# Fitting a helical minibinder to YtxJ

The starting design is an 80-residue minibinder that lays its first two helices against the bacillithiol system protein YtxJ from Fodinibius. All structures and binding outcomes here are computed, not measured.

Starting design: PSRFDEEFLRFLQAALDEFRRALRNRRGLDRDMIEFFREELEDFELAAKELDDQELEQQVRRQIQAMRRYLRQLQAALSG

Target: MGLFDSIKGAFSGPEPADCWHVLEKPEEVSDVAEASRTSPQLIYKHSYRCATCLFARQRIEDIADDIRKKATLHFVDVLARRPVSDRITEMLAVRHESPQLLLLYRGKVVWHASHGAIKADAVLSELKKLDVPVDT

Computed backbone of the complex, before any changes:
């Protein structure tokens, strides 16, 4: 009804690439946190009303094959799935921003970045810090 | 241009079209809407720095600045 809502909804971008596990329900956030106990999990919050989000997403997708060697990638459309975004903020206690990337390991947020801080080398460096000893 | 450059251009053109449409409807035009447009243009200008093609970036920056100048003139008229 309001003009601001109409304008905010006018922008749309491409569907998420195949590298993403799209989160659609808030209870899935608990599943991701549980999975993080043994395997690193990345949650990316994206807004389709945000031009800088487009390029932050590009930077993540450009290194998705390398990321997926160590972590699972999750995608949240913060406008269409507000309850999922709210659950992430409530459960993980990180102030909501968009674009935002959160790294979970061992049930905790061990790193997060927003806006221009979402950089390929930073993501890969943080994943390298989580290198788990081989148990052979 | 890259796939994301093309997506950015579509996004920008859709936004500029929406701005022009809203500006033609003077009944809904107020200070909050002009500030919303200004914030969106700032986001586009920041994102434009990530375009691969420098000629394209210059073209985009010119379009954004033209709209910003128009919004400043409209804001001054509304404040008077």
């Amino acid at each position: 009804m309001g003009l601001f809502d109409s304008i905010k909804g006018a922008f749309s971008g491409p569907e998420p690439a195949d590298c993403w596990h799209v989160l659609e329900k808030p209870e899935e956030v608990s599943d991701v946190a549980e999975a993080s106990r043994t395997s690193p999990q990345l949650i990316y919050k994206h807004s389709y009303r945000c031009a800088t989000c487009l390029f932050a997403r590009q930077r993540i997708e450009d290194i998705a094959d390398d990321i997926r060697k160590k972590a699972t990638l999750h995608f949240v459309d913060v406008l269409a799935r507000r309850p999922v975004s709210d659950r992430i903020t409530e459960m993980l206690a990180v102030r909501h921003e968009s674009p935002q990337l959160l790294l979970l390991y061992r049930g905790k947020v061990v790193w997060h970045a927003s806006h221009g801080a979402i950089k390929a080398d930073a993501v890969l460096s943080e994943l390298k810090k989580l290198d788990v000893p081989v148990d052979t | 241009p890259s796939r994301f450059d093309e997506e950015f251009l579509r996004f920008l053109q859709a936004a500029l079209d929406e701005f022009r449409r809203a500006l033609r409807n003077r009944r809904g035009l107020d200070r909050d809407m002009i500030e919303f447009f200004r914030e969106e243009l700032e986001d586009f200008e920041l994102a434009a720095k990530e375009l691969d093609d420098q000629e394209l970036e210059q073209q985009v920056r010119r379009q954004i600045q033209a709209m910003r100048r128009y919004l400043r003139q409209l804001q001054a008229a509304l404040s008077g």

Target residues are always marked as such; all others belong to the binder. On helix 1, Phe4 and Phe8 cover a patch around target Ala51, Leu54 and Phe55. On helix 2, Asp43 hydrogen-bonds to target Ala51 and Thr52, Ala47 rests beside them, and Glu50 pairs with target Arg59. Met33, Phe36 and Phe37 meet the target's N-terminal helix.

Each step modifies the incumbent, the best design so far. Its changes carry forward only if they boost predicted binding.

## The two contact helices

Step 1. What happens with Phe8 to Val, Phe37 to Leu and Asp43 to Leu?

Result: Binding is predicted to diminish sharply, and no reliable pose emerges. Leucine cannot reproduce Asp43's hydrogen bonds, and Val8 offers target Phe55 less surface. Either could contribute.

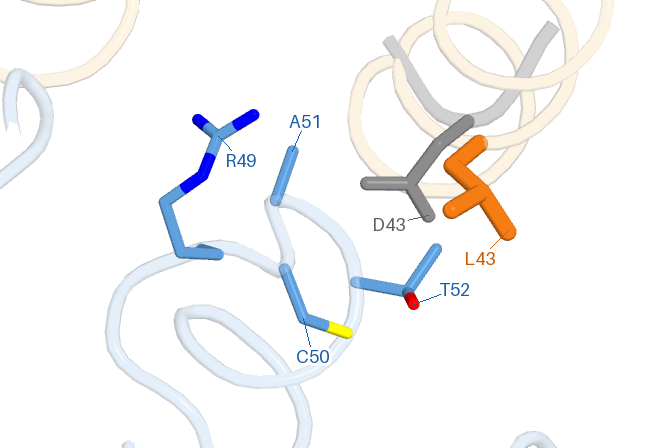
Asp43 to Leu, overlaid on the incumbent's pose, with the old side chain gray, the new one orange and target Arg49, Cys50, Ala51 and Thr52 blue. Each close-up shows one of several predicted models, with close polar atoms joined by dashes; the text counts only contacts that most of the models share.

Step 2. How about Glu7 to Thr, Asp32 to Leu and Ala47 to Ile?

Result: These are predicted to diminish binding greatly, leaving the binder's placement uncertain. Ala47's methyl group sits against target Ala51, Thr52 and Phe55, where branched isoleucine may not fit.

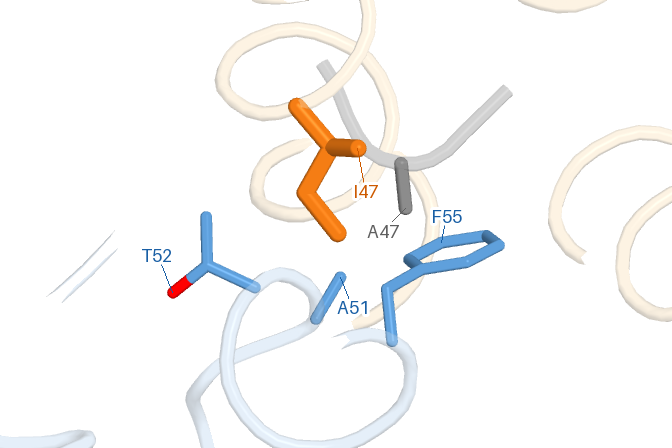
Ala47 to Ile beside target Ala51, Thr52 and Phe55.

Step 3. What do Phe11 to Met and Arg27 to Glu do?

Result: They are predicted to boost binding and are kept. Phe11 lay against target Phe11, Arg49 and Ala51; Met11 meets target Leu54 instead, while Phe36 picks up target Arg49. Flexible methionine may fit better, though Glu27, without lasting contact, could contribute through charge.

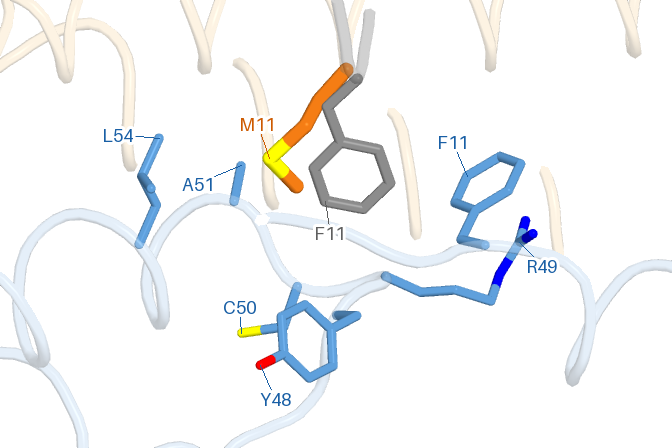
Binder Phe11 to Met among target Phe11, Arg49, Ala51 and Leu54.

Step 4. What follows from Glu7 to Trp, Met33 to Phe and Leu46 to Asn?

Result: Predicted binding is about unchanged, so the incumbent stays. Trp7 adds contact with target Ser12 and Gly13, but Phe33 leaves target Phe4 and Asn46 only grazes target Thr52. Gains and losses may cancel.

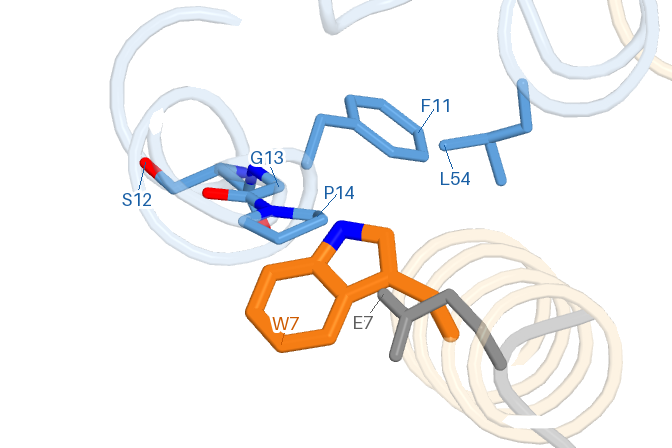
Glu7 to Trp near target Ser12, Gly13, Pro14 and Leu54.

## Around target Ala51 and Leu54

Step 5. How do Ala15 to Val and Ala47 to Arg fare?

Result: The pair is predicted to diminish binding severely, with no dependable pose. Both enlarge side chains already touching the target, at target Phe11 and around target Thr52 respectively, so crowding is plausible.

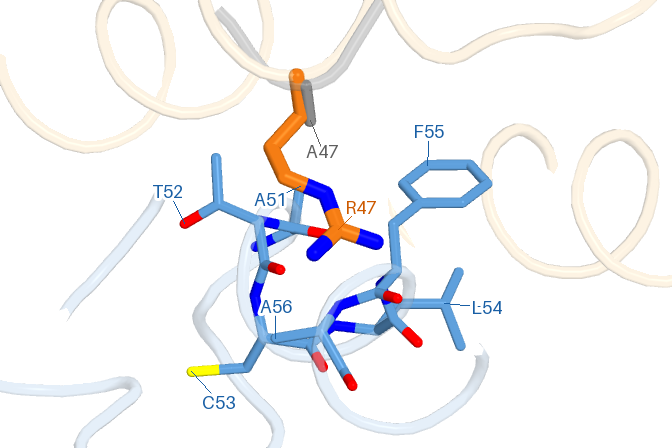
Ala47 to Arg, overlaid on the incumbent's pose, by target Ala51, Thr52 and Phe55.

Step 6. And Met11 to Pro with Ala47 to Glu?

Result: Predicted binding diminishes steeply, and the complex cannot be modelled with confidence. Proline may disrupt helix 1 where it meets target Leu54, while Glu47 brings bulk and charge to a snug site.

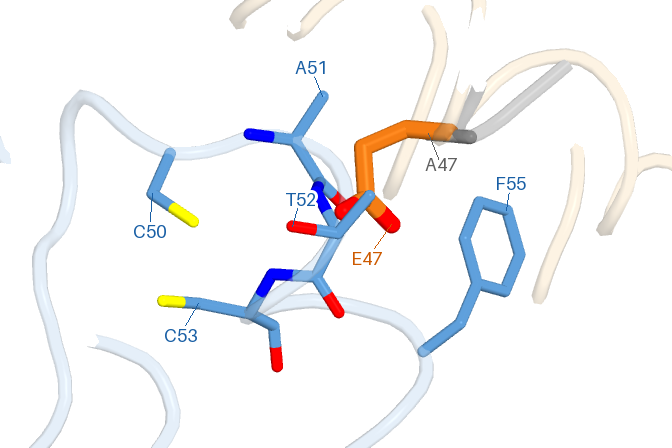
Ala47 to Glu, overlaid on the incumbent's pose, by target Ala51, Thr52 and Phe55.

Step 7. What comes of Glu7 to Arg and Ala15 to Met?

Result: They are predicted to diminish binding. Arg7 keeps target Leu54 but loses target Pro14, and Met15 gives up alanine's contact with target Phe11. New contacts made by Met11 and Phe36 apparently do not compensate.

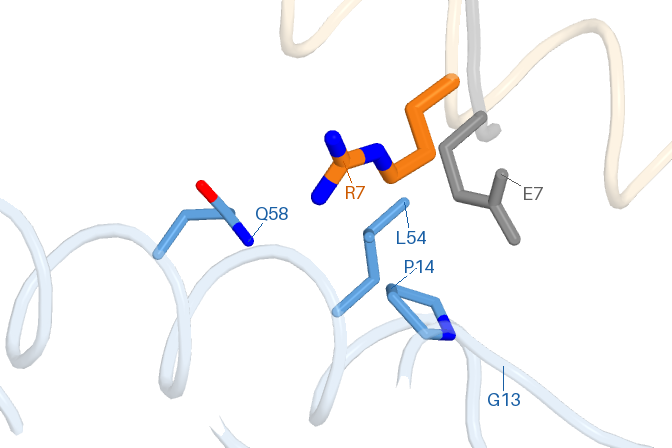
Glu7 to Arg near target Pro14, Leu54 and Gln58.

## From target Arg49 to Arg59

Step 8. What is the effect of Glu18 to Arg, Met33 to Asp and Phe36 to Met?

Result: Predicted binding holds roughly level, and the incumbent remains. All three positions disengage, and the salt bridges from Glu18 and Glu40 to target Arg49 disappear. In the shifted pose, Arg3 pairs with target Glu61 and Met11 reaches target Cys50, but the contacts do not fully explain this tolerance.

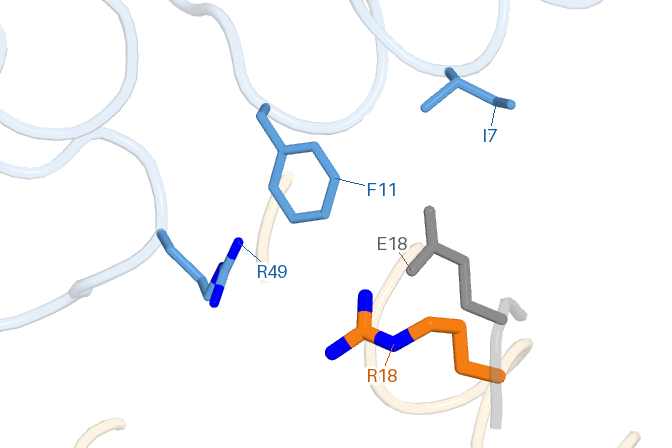
Glu18 to Arg with target Ile7, Phe11 and Arg49.

Step 9. Where do Phe8 to Trp, Ala47 to Met and Glu50 to Phe lead?

Result: Binding is predicted to diminish greatly, without a credible pose. All three positions bordered target Phe55, so enlarging them may overfill that space. Phe50 also cannot form a salt bridge with target Arg59.

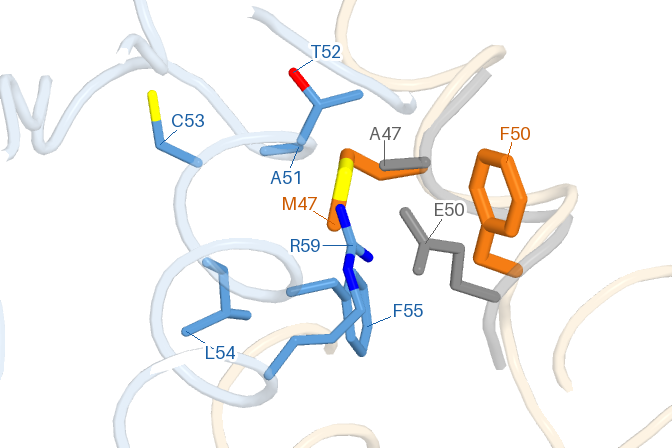
Ala47 to Met and Glu50 to Phe, overlaid on the incumbent's pose, near target Thr52, Phe55 and Arg59.

Step 10. What about Phe36 to Met with Glu50 to Leu?

Result: This pairing is predicted to diminish binding. Met36 retains target Phe4 but loses target Lys8 and Arg49. Leu50 still touches target Phe55 but forfeits the bridge to target Arg59. That bridge is the likelier cause, since Met36 was tolerated in step 8, albeit in different company.

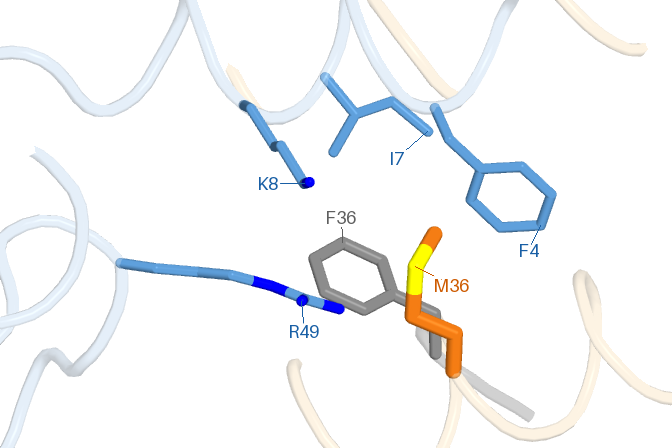
Phe36 to Met beside target Phe4, Ile7, Lys8 and Arg49.

Step 11. How does the design respond to Phe8 to Leu, Asp43 to Leu and Ala47 to Met?

Result: Its predicted binding diminishes sharply, and its position becomes uncertain. Asp43's carboxylate accepted hydrogen bonds at target Ala51 and Thr52, the start of a helix, where exposed backbone NH groups suit a negative partner. Losing this while enlarging Ala47 probably hurts.

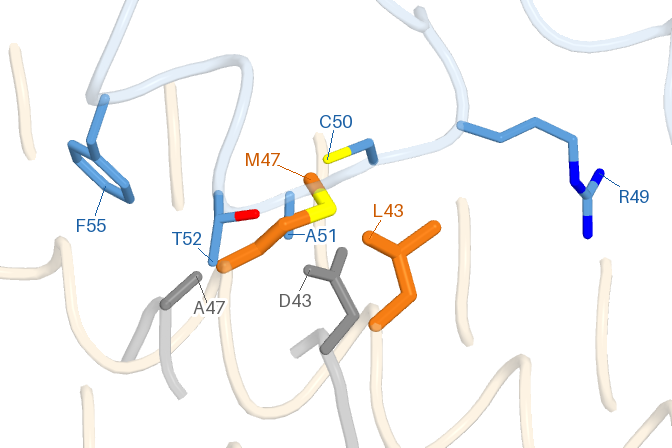
Asp43 to Leu and Ala47 to Met, overlaid on the incumbent's pose, by target Cys50, Ala51, Thr52 and Phe55.

## The rim and the centre

Step 12. What happens with Pro1 to Ser, Arg10 to Met and Asp32 to Glu?

Result: Together they are predicted to boost binding, giving a new incumbent. Unlike arginine, Met10 settles against target Phe11, a natural hydrophobic partner. Ser1 brushes target Gln58, and Glu32 stays unengaged. The pose also moves, pairing Glu7 with target Arg57, so no single change can take the credit.

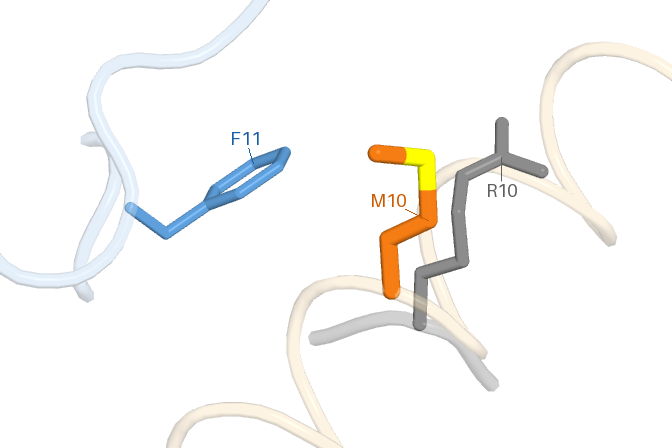
Arg10 to Met beside target Phe11.

Step 13. What do Glu32 to Leu, Asp43 to Trp and Glu50 to Ser bring?

Result: They are predicted to diminish binding severely, and no trustworthy pose is found. Bulky tryptophan replaces the hydrogen-bonding carboxylate, and serine cannot balance the charge of target Arg59. Both losses probably matter.

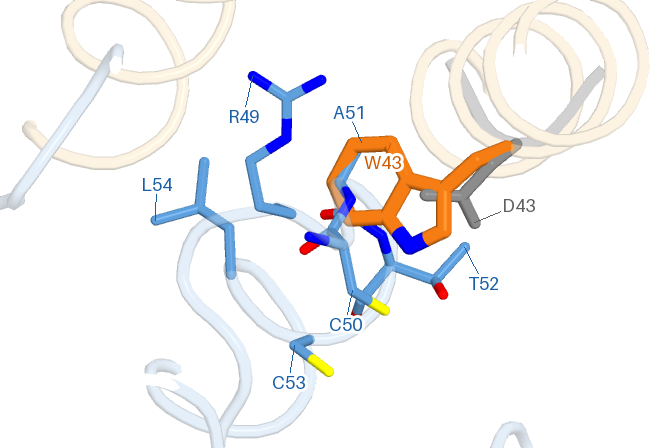
Asp43 to Trp, overlaid on the incumbent's pose, by target Cys50, Ala51 and Thr52.

## Along helix 1

Step 14. How do Phe4 to Val and Glu50 to Leu compare with the incumbent?

Result: Binding is predicted to diminish. Val4 still reaches target Leu54 and Gln58 and adds target Phe55, but Leu50 drops the bridge to target Arg59, and Leu46 leaves target Thr52. As in step 10, the missing charge is a suspect.

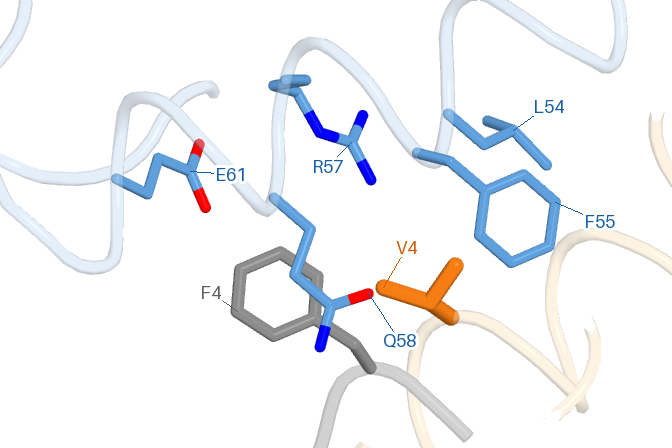
Binder Phe4 to Val near target Leu54, Phe55 and Gln58.

Step 15. What follows from Asp5 to Lys and Glu18 to Phe?

Result: These changes are predicted to diminish binding. Phe18 finds target Leu3, Ser6 and Ile7, but target Arg49 loses its bridges to Glu18 and Glu40, and Lys5 loses a faint touch on target Phe55. Step 8 tolerated losing those bridges, so they are at most a partial explanation.

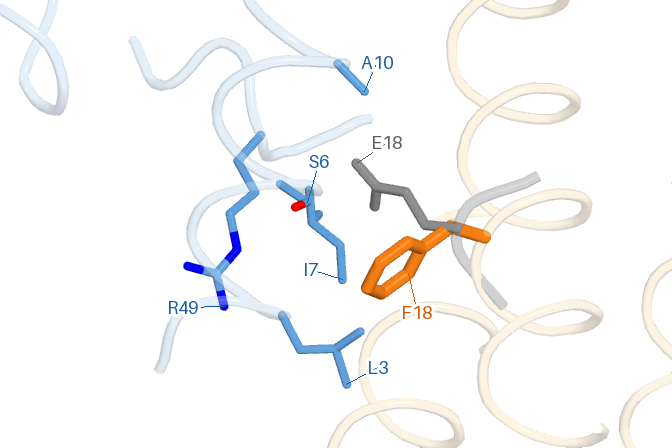
Glu18 to Phe with target Leu3, Ser6, Ile7 and Arg49.

Step 16. What about Glu7 to Gln, Phe8 to Leu and Phe37 to Asn?

Result: Predicted binding diminishes greatly. Gln7 loses target Phe11 and Arg57, Leu8 keeps target Phe55, and Asn37 gains a hydrogen bond to the backbone of target Leu3. The binder shifts and its bridges to target Arg49 break. Phe8's ring may help hold the pose.

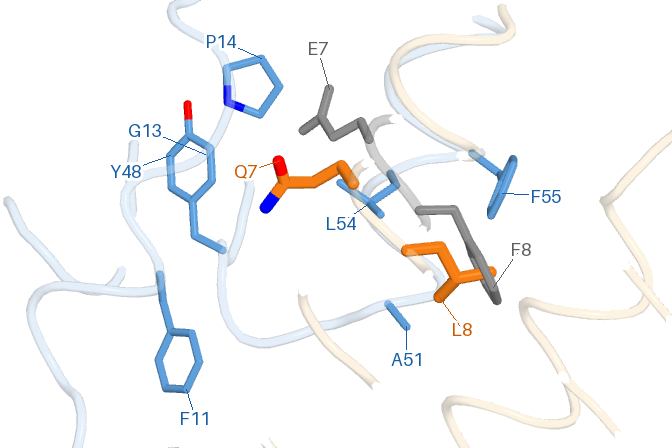
Glu7 to Gln and Phe8 to Leu near target Phe11, Pro14, Leu54 and Phe55.

Step 17. How do Glu7 to Asn and Asp30 to Asn fare?

Result: The pair is predicted to boost binding and joins the incumbent. Asn7 gives up the bridge to target Arg57 and only skims target Pro14 and Leu54; Asn30, in a loop, has no persistent contact. The benefit may lie in the adjusted pose, where Phe4 regains target Phe55, Met11 meets target Cys50, and Glu18 hydrogen-bonds to the backbone of target Gly9.

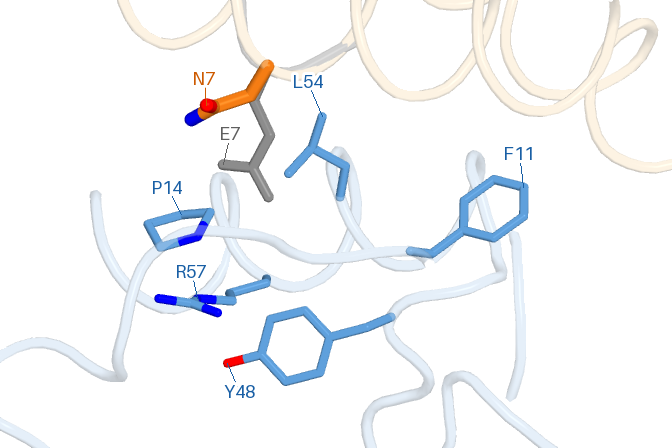
Glu7 to Asn near target Pro14, Leu54 and Arg57.

Step 18. What comes of Phe4 to Thr, Glu50 to Leu and Glu55 to Arg?

Result: They are predicted to diminish binding. Thr4 keeps phenylalanine's neighbours and adds a hydrogen bond to target Gln58, while Arg55, on helix 3, stays unengaged. Losing the Glu50 salt bridge and Glu18's hold on target Lys8 and Gly9 may outweigh that addition.

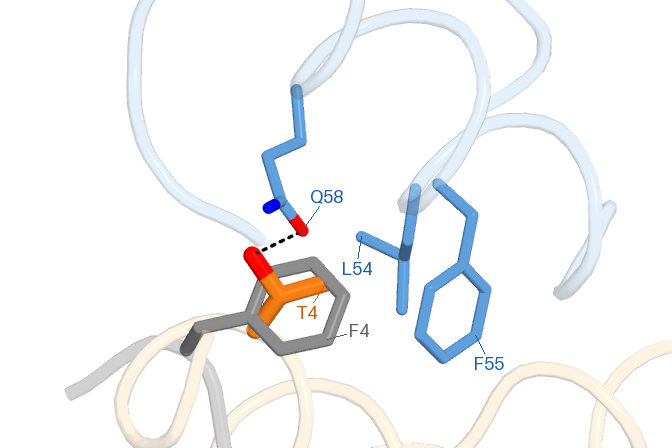
Binder Phe4 to Thr beside target Leu54, Phe55 and Gln58.

## The whole interface

The best design comes from step 17. It carries Pro1 to Ser, Glu7 to Asn, Arg10 to Met, Phe11 to Met, Arg27 to Glu, Asp30 to Asn and Asp32 to Glu. Together these are predicted to boost binding greatly over the start, with a confidently modelled interface.

Final design: SSRFDENFLMMLQAALDEFRRALRNREGLNREMIEFFREELEDFELAAKELDDQELEQQVRRQIQAMRRYLRQLQAALSG

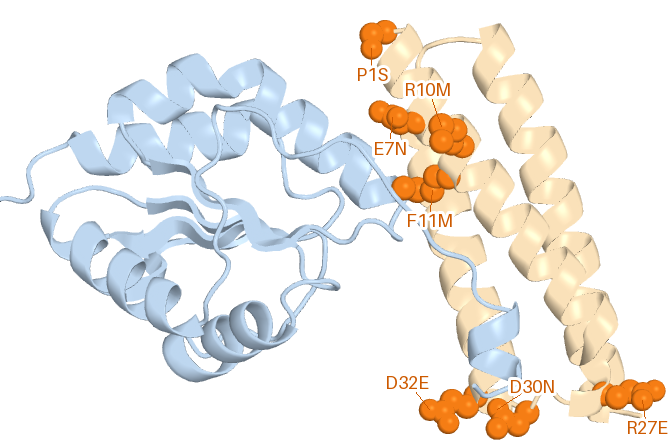
The final complex, with the target pale blue, the binder pale orange and side chains that differ from the start as orange spheres.

Because changes always came in groups, preferences at single positions are inferences. The predictions favor a hydrophobic face of Phe4, Phe8 and flexible Met11 over target Cys50, Ala51, Leu54 and Phe55. Beside it, they favor Asp43 for hydrogen bonding at the start of the target helix, small Ala47 for close approach, and acidic Glu50 opposite target Arg59.

Farther out, Glu18 and Glu40 pair with target Arg49, while Met33, Phe36 and Phe37 cover target Phe4. These contacts appear more negotiable, and position 7 needs no salt bridge. The predictions favor tuning helix 1 and the periphery, while avoiding bulk at position 47, hydrophobic replacements for Asp43, loss of Glu50's charge, substitutes for Phe8 and proline in the middle of helix 1.